# Nanobody variants against a pseudouridine synthase RsuA/RluA-like domain protein

The target is the pseudouridine synthase RsuA/RluA-like domain-containing protein from Mesangiospermae.

Target sequence: MLQRKEFSEERKISKFYRALVTGILDDDEVVVTQPIGLVHYPGVAEGLYAACSSGKPAMSKVCVLERLAHQNHTLVQVEIHSGRPHQIRIHLAYIGHPLVDLEQAMLHQHILRQHR

Starting nanobody, numbered sequentially along the chain: DVQLVESGGGLVQPGGSLRLSCAASGRISSYNPMGWFRQAPGKEREFVVAIDGFGRTYDAVSLEGRFTISRDNAKNTVYLQINSLRPEDTAVYYCASGGGFVSLRRGLIGGYDYWGQGTLVTVSS

Co-folded model of the target and the binder:
């Protein structure tokens, strides 16, 4: 019941990323809580991580930094705590705004690990 | 599956304070954004306050900061503290939670899929 109280050893460190996504987000902020788990598809033996209601809890906060109407892209900041495999990619796709190009995206992890 | 149960409503005097509670069960955890809405007689339901899984809170500017949300993760419960109560605060107050995502667009919060039955707050002169 009260396994993890306020003196838990686990630290809550926010990680921030910047990403260029397809389309224009009409929302200014989106908090995505769709679970992520391993999903098996035809032809894929080991399965793939995807948005899955039976998966493990995951949480991403997507905030719009700039809407690039001419390119039909949006620059966003994504905040997570501990991430599931491919969480940012999966959650952005889940809300209908997949990453434009992972190799060309401005991914910058601002690691606030804690000052100790 | 998912259940939200509000409590703490009742009759209060103008200028008083009241704290409402919303106990969440099922698959709703501290990750899920939660919020309070209210509906006065003859009016549309309106947003009051919300808290996201990162602990950040959002409130309706028109309510002048008189409404504060907090969360007790150990009890899986959110609270609504209402201060300086006025007759126009008379309404049914609803607790709500998002299932997959909750969004903010031009000051309007959407994406709440689960709702409680509501608790009545009456502010009488």

Nobody has measured binding here: the structures and the effects of each swap all come out of a structure prediction model.

## CDR3 glycines and their neighbours

The first variant is G to I at position 100, in CDR3 of the starting design, which serves as the first baseline. G100 pairs backbone to backbone with the target's T33 and Q34. The predicted interface score for this swap is far worse than the baseline's, so the baseline stays. The model settles on no reliable placement, so no new contacts can be read. Isoleucine's bulk, where glycine has no side chain, is the likely problem.

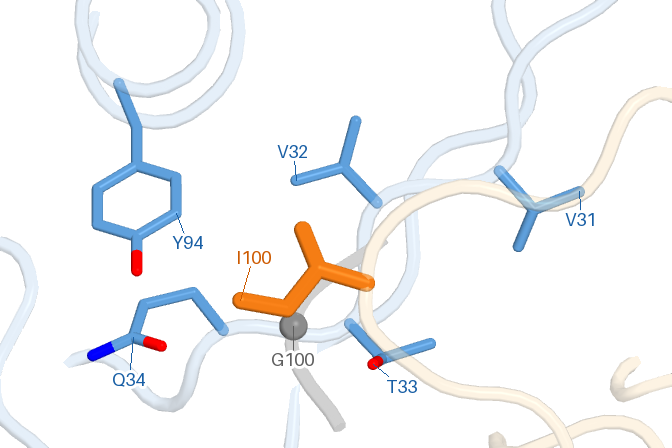
G to I at position 100, old side chain gray and new one orange, with the target's V31, V32, T33, Q34 and Y94 in blue. Here and below, any dashes link polar atoms that lie close in one sampled model; the text goes by what most predictions agree on, which may be fewer bonds.

The next variant pairs G to L at position 53 (CDR2) with R to Q at position 105 (CDR3). G53 only grazes the target's M59, while R105 lies against the target's D26 and D27. According to the prediction, the double variant binds far worse than the baseline, which is kept. Again there is no dependable pose. Glutamine lacks the positive charge that suits two acidic residues, which may contribute, but the two swaps are not separated.

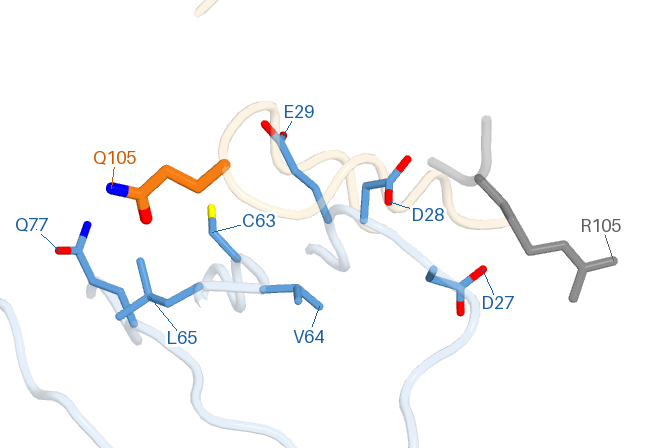
R to Q at position 105, laid onto the earlier design's pose, near the target's D27, D28, E29, C63, V64, L65 and Q77.

Three CDR3 swaps come together next: G to I at position 99, G to L at position 100 and R to K at position 106. In the baseline, G99 and R106 make backbone H-bonds to the target's T33 and D28, and G100 pairs with T33 and Q34. Binding probably deteriorates sharply, and the baseline is unchanged. The placement is too uncertain to read. Lysine keeps arginine's charge, so the bulk added at the two glycines is the likelier culprit, though nothing here isolates it.

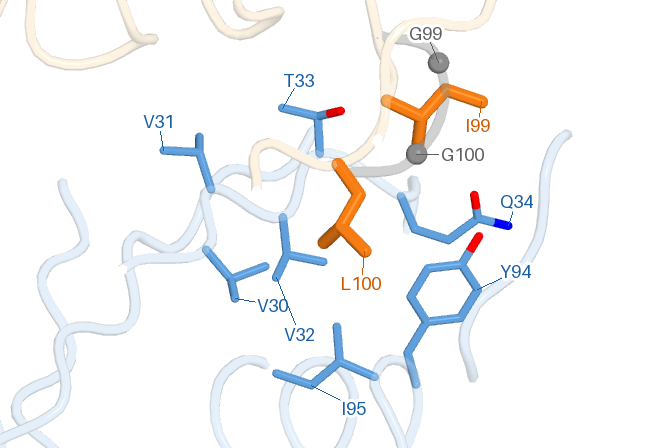
G to I at position 99 and G to L at position 100, laid onto the earlier design's pose, with the target's V30, V31, V32, T33, Q34, Y94 and I95.

## The charge at CDR2 position 56

This variant is R to D at position 56. R56 forms a salt bridge with the target's E79 but also sits close to K61, a like charge. It would seem that the swap leaves affinity for the target higher, and it becomes the new baseline. D56 now forms salt bridges with the target's K61, R113 and R116, at the price of sitting near E79. Some CDR3 contacts with D26 and D28 disappear. A negative side chain probably suits this largely positive patch better.

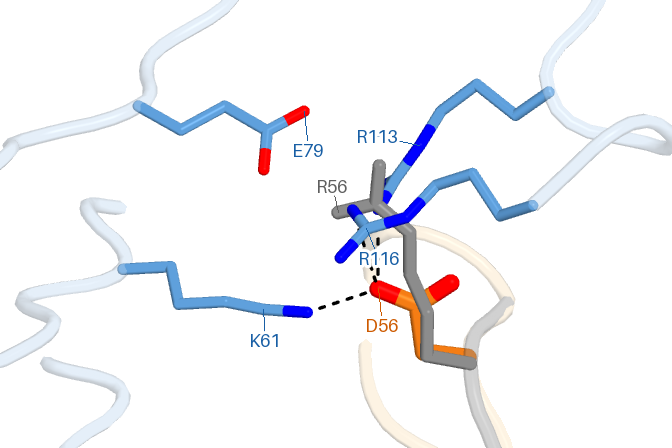
R to D at position 56, with the target's K61, E79, R113 and R116.

## CDR3 along the target's strand

The variant here is L to F at position 104. L104 packs on the target's V31 and pairs through its backbone with E29. The predicted interface score is better than the baseline's, and the swap is carried forward. F104 packs on the target's L2, E29 and V31, and its backbone pairs with D28 and E29. The pose shifts, and the binder's S103 loses an H-bond to D27. The larger nonpolar side chain covers more of the target, which may explain the gain.

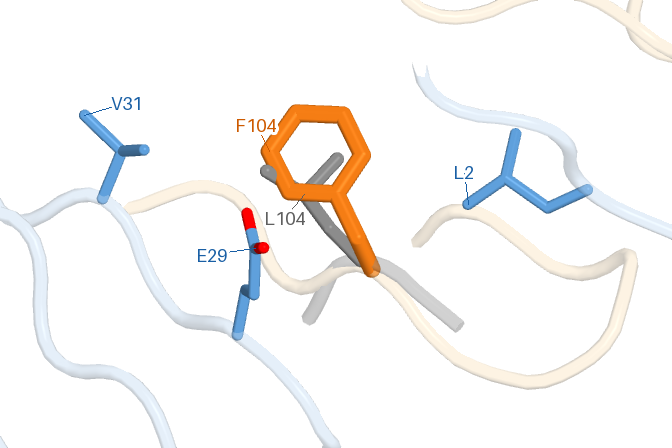
L to F at position 104, with the target's L2, E29 and V31.

Position 100 returns with G to A. In the current baseline, G100 still pairs backbone to backbone with the target's T33 and Q34. According to the prediction, this variant binds about as well as the baseline, which stays as it is. A100 keeps the pairing, adds a backbone H-bond to T33 and packs on the target's Q34 and Y94. Alanine's single methyl is probably small enough to fit, yet the extra contacts bring no clear predicted benefit.

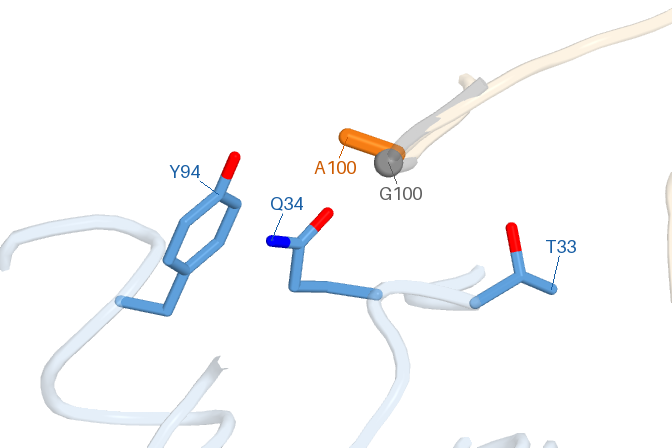
G to A at position 100, with the target's T33, Q34 and Y94.

The next variant combines Y to R at position 31 (CDR1) with V to F at position 102 and R to Q at position 106 (both CDR3). Y31 packs on the target's P57, A58 and M59, V102 pairs through its backbone with V31, and R106 makes slight contact with D28. Binding to the target probably deteriorates by a wide margin, and the baseline stays. No trustworthy pose emerges. A charged arginine looks poorly suited to the nonpolar P57, A58 and M59, but the blame cannot be divided among three swaps.

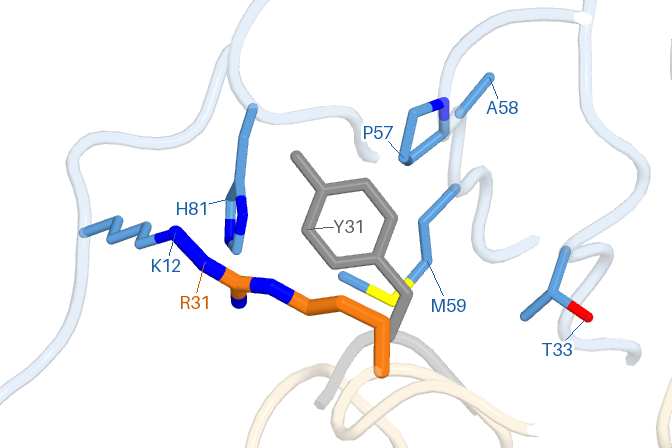
Y to R at position 31, with the target's K12, T33, P57, A58, M59 and H81.

Another triple variant stays within CDR3: F to A at position 101, F to V at position 104 and R to G at position 106. F101 packs on the target's V30, V32, Y94 and I95; F104 covers L2, E29 and V31; R106 has only a light contact with D28. It would seem that the three together leave affinity for the target higher, and all three enter the baseline. A101 now makes only light contacts around the same residues. V104 keeps its packing on E29 and V31 but gives up L2, and G106 just grazes D27 and D28. The contacts shrink overall, so they do not explain the predicted gain, and no single swap can claim it.

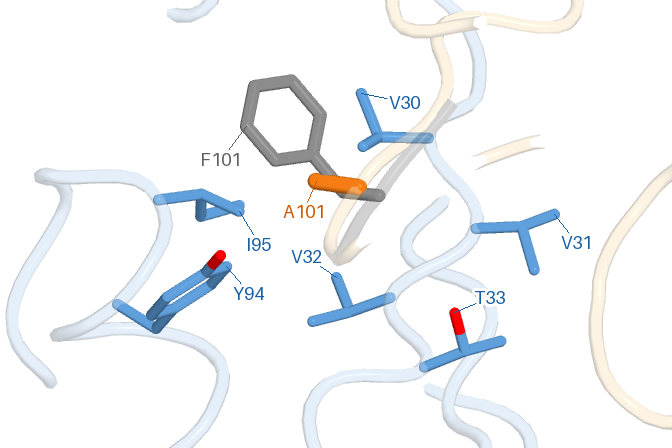
F to A at position 101, with the target's V30, V31, V32, T33, Y94 and I95.

## CDR1 and CDR3 around V31 and T33

This variant joins P to V at position 33 (CDR1) and G to N at position 99 (CDR3). P33 packs on the target's V31, and G99 makes a backbone H-bond to T33. The interface is predicted to score better than the baseline's, so both swaps are carried forward. V33 still packs on V31, as expected of another nonpolar residue, while N99 keeps only a light contact with T33. The pose shifts: the binder's Y31 now packs on T33, Y58 packs on E29, and G100 adds a backbone H-bond to T33, while N32 loses its H-bond there. These new contacts may help, but the two swaps cannot be told apart.

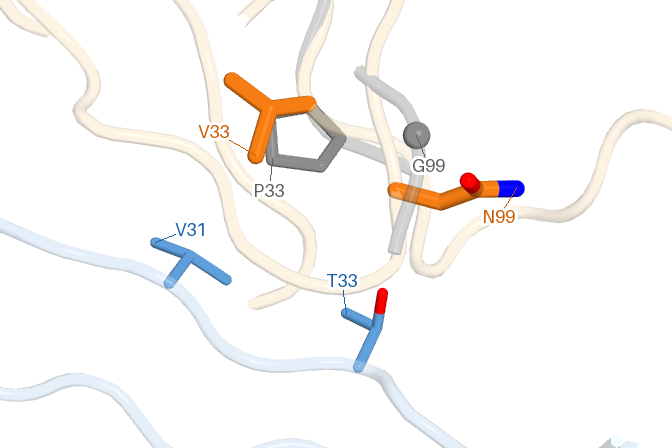
P to V at position 33 and G to N at position 99, with the old binder laid onto the new pose, near the target's V31 and T33.

## The CDR2 tip and the far end of CDR3

At the tip of CDR2, the variant is F to Y at position 54. F54 packs on the target's M59, S60, K61, E79, I80 and H81. According to the prediction, the variant binds far worse than the baseline, which is retained. Y54's side chain gains H-bonds to the backbone of M59 and H81, but its packing on S60 and E79 is lost. The pose shifts, and the binder's L108 and I109 lose their backbone H-bonds to D27. The added polar hydroxyl probably disturbs a site that suits a plain aromatic ring.

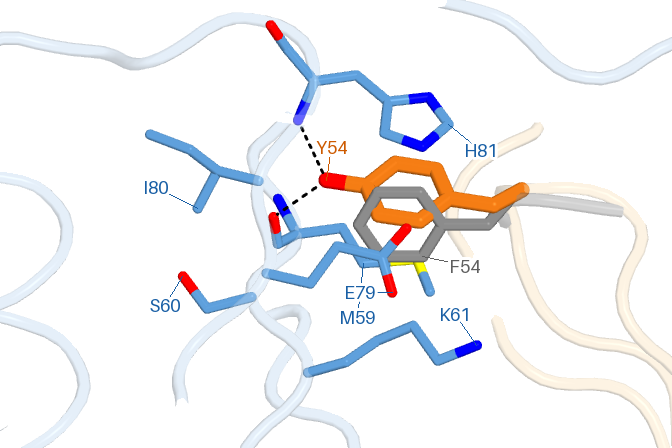
F to Y at position 54, with the old binder laid onto the new pose, near the target's M59, S60, K61, E79, I80 and H81.

The next variant carries Y to F at position 58 (CDR2), G to S at position 100 and V to I at position 102 (both CDR3). Y58 packs on the target's E29 and H-bonds to K61; G100 pairs with T33 and Q34, and V102 with V31, all through the backbone. Binding probably deteriorates severely, and the baseline holds. S100 and I102 keep their backbone pairing, and S100 also packs on Y94. F58, however, only grazes E29 and K61. Having no hydroxyl, it cannot replace the H-bond to K61, a plausible but unisolated cause.

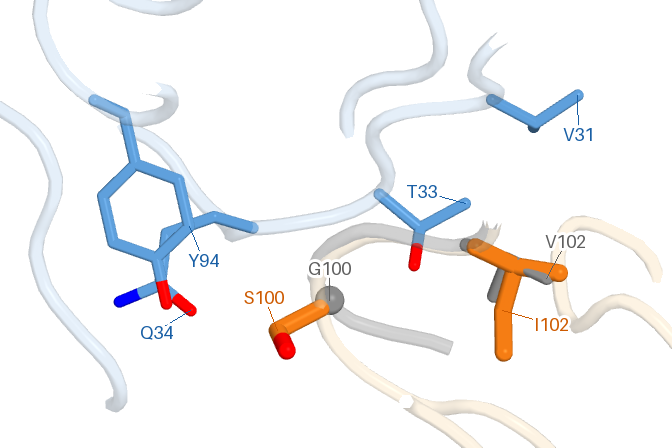
G to S at position 100 and V to I at position 102, with the target's V31, T33, Q34 and Y94.

Toward the end of CDR3, the variant is I to V at position 109. I109 packs on the target's L25, D27, V30 and I95 and makes a backbone H-bond to D27. It would seem that this swap leaves affinity for the target far lower, so the baseline stays. V109 has no lasting contact with the target, and the pose shifts, costing the binder's L108 its own backbone H-bond to D27. Valine is just as nonpolar but smaller, so it may fill the space less well.

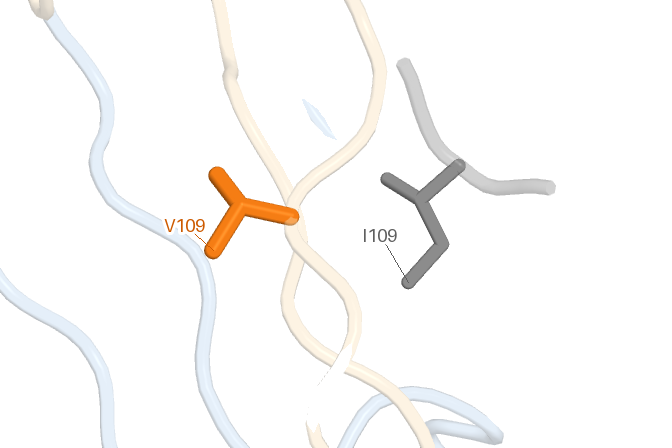
I to V at position 109, with the old binder laid onto the new pose and no target residue close enough to be drawn.

Position 54 comes up again, now as F to H. The old F54 contacts are those described above, running from the target's M59 to H81. The predicted interface score is far worse than the baseline's, and the swap is dropped. H54 packs only on M59 and H81, with an H-bond to H81. The pose shifts, and the binder's I109 loses its backbone H-bond to D27. Histidine's ring is smaller and more polar, which probably suits this spot less.

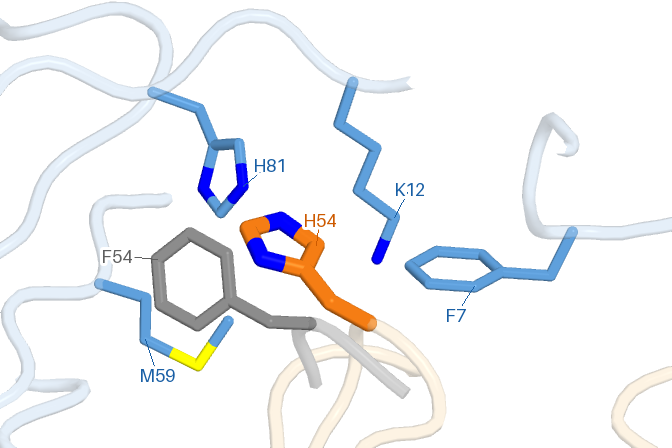
F to H at position 54, with the old binder laid onto the new pose, near the target's F7, K12, M59 and H81.

Three lightly engaged positions change together next: G to R at position 53 (CDR2), N to Y at position 99 and G to T at position 107 (both CDR3). G53 grazes the target's F7 and M59, N99 grazes T33, and G107 grazes D27. According to the prediction, the variant binds far worse than the baseline, which is kept. R53 now packs on M59 and Y99 on P35, while T107 touches nothing steadily. The binder's Y31 loses A58 and M59, and F54 loses S60. Three larger side chains may well upset the fit, but which one matters is unknown.

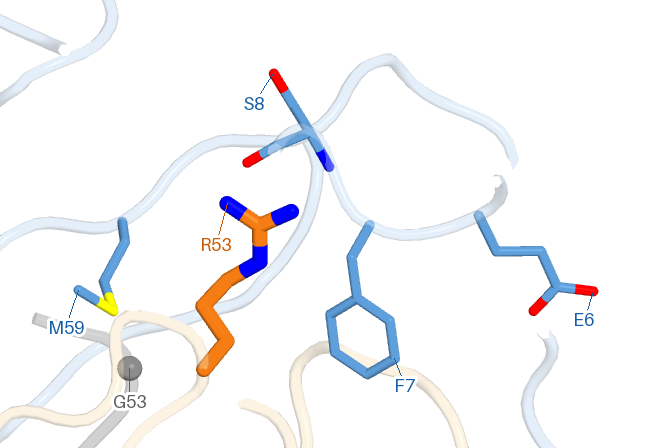
G to R at position 53, with the target's E6, F7, S8 and M59.

Position 54 is then tried as F to T, set against the same broad packing by F54. Binding probably deteriorates by a large margin, and the baseline remains. T54 packs on the target's M59 alone, and after a shift in pose the binder's Y31 no longer packs on A58 or M59. Threonine is small and has no aromatic ring, so it probably cannot cover the surface that phenylalanine does.

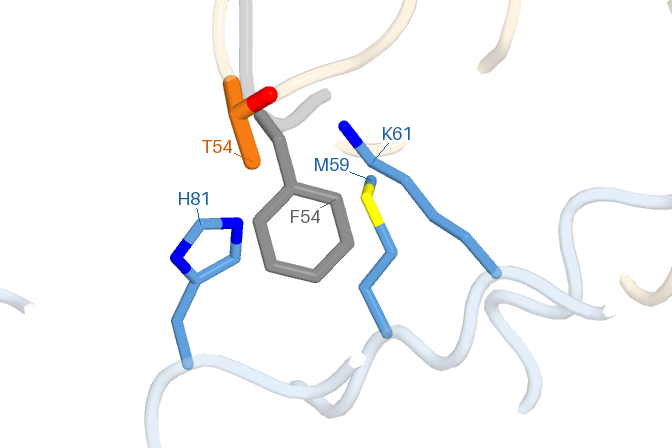
F to T at position 54, with the old binder laid onto the new pose, near the target's M59, K61 and H81.

## CDR1 and the CDR3 bend

This variant pairs V to I at position 33 (CDR1) with T to G at position 57 (CDR2). V33 packs on the target's V31, and T57 grazes R116. It would seem that the pair leaves affinity for the target far lower, so neither is kept. Neither new residue holds a steady contact, and in the shifted pose the binder's R105 loses its salt bridge with E29. Isoleucine is as nonpolar as valine, so its extra size may be at fault, but the change at position 57 is not ruled out.

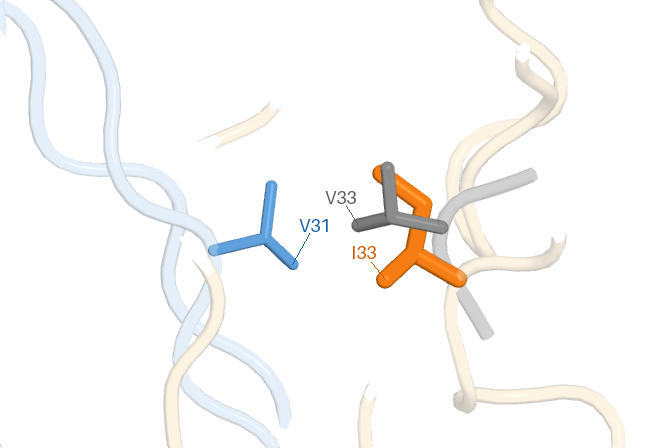
V to I at position 33, with the target's V31.

In CDR1, the variant is S to Y at position 29. S29 has no steady contact with the target. The predicted interface score is about equal to the baseline's, and the baseline is not replaced. Y29 makes no steady contact either, yet the pose shifts and the binder's Y31 gives up its packing on P57, A58 and M59. The contacts do not explain why that loss goes unpunished.

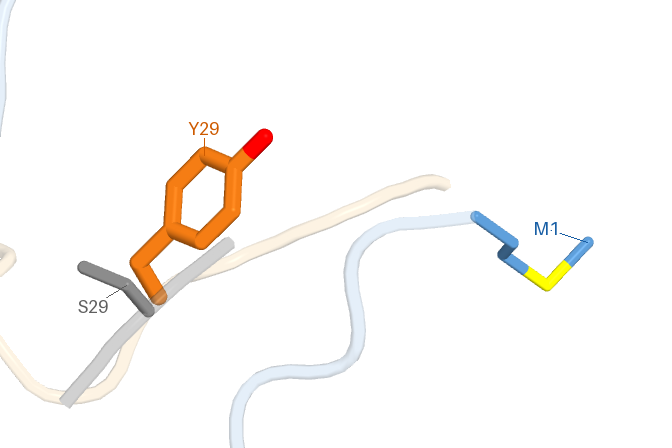
S to Y at position 29, with the target's M1.

In CDR3, the variant is G to I at position 107. G107 only grazes the target's D27. According to the prediction, the variant binds worse than the baseline, which stays. I107 loses even that light touch. The pose shifts, and the binder's Y31 leaves T33, Y58 no longer packs on E29, and R105 loses its salt bridge with E29. A bulky nonpolar side chain is probably a poor neighbour for the acidic D27.

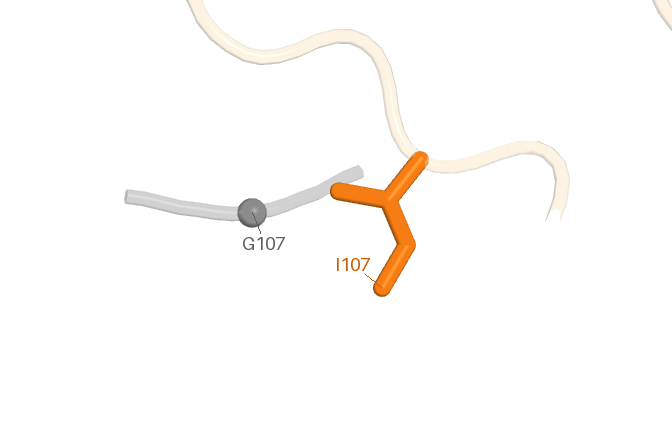
G to I at position 107, with the old binder laid onto the new pose and no target residue close enough to be drawn.

## The best design

The overall best is the baseline set by the V33 and N99 variant. Relative to the start it carries D56, A101, V104, G106, V33 and N99, and it is predicted to bind far better, with a confidently modelled interface.

Best design: DVQLVESGGGLVQPGGSLRLSCAASGRISSYNVMGWFRQAPGKEREFVVAIDGFGDTYDAVSLEGRFTISRDNAKNTVYLQINSLRPEDTAVYYCASGNGAVSVRGGLIGGYDYWGQGTLVTVSS

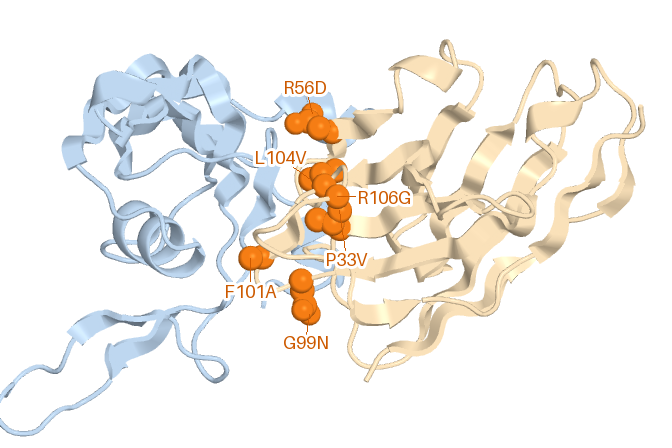
The whole complex, target pale blue and binder pale orange, with the side chains that differ from the start as orange spheres.

## What this target wants from a binder

The predictions favor a plain aromatic ring at position 54, spread over the target's M59 to K61 and E79 to H81. Tyrosine, histidine and threonine each fare far worse there on their own. Beside it, position 56 favors a negative charge facing K61, and D52 also forms a salt bridge with K61. Y58 is best left alone, since its H-bond to K61 disappears in a losing variant, though other swaps came with it.

In CDR3, position 100 favors a very small residue so that its backbone can pair with T33 and Q34: alanine is neutral, isoleucine far worse. Position 109 favors isoleucine over even the slightly smaller valine. Nonpolar residues work at position 104, and a small one is accepted at position 101, though the evidence for alanine there is bundled with other swaps. R105 offers a positive charge to E29 and is worth keeping.

In CDR1, valine at position 33 suits V31, with the caveat that its gain arrived alongside N99. The role of Y31 is less settled, because its packing on P57 to M59 can vanish without a predicted penalty.

The things to avoid are bulk at positions 100 and 107, added polarity at position 54, and a positive charge at position 56.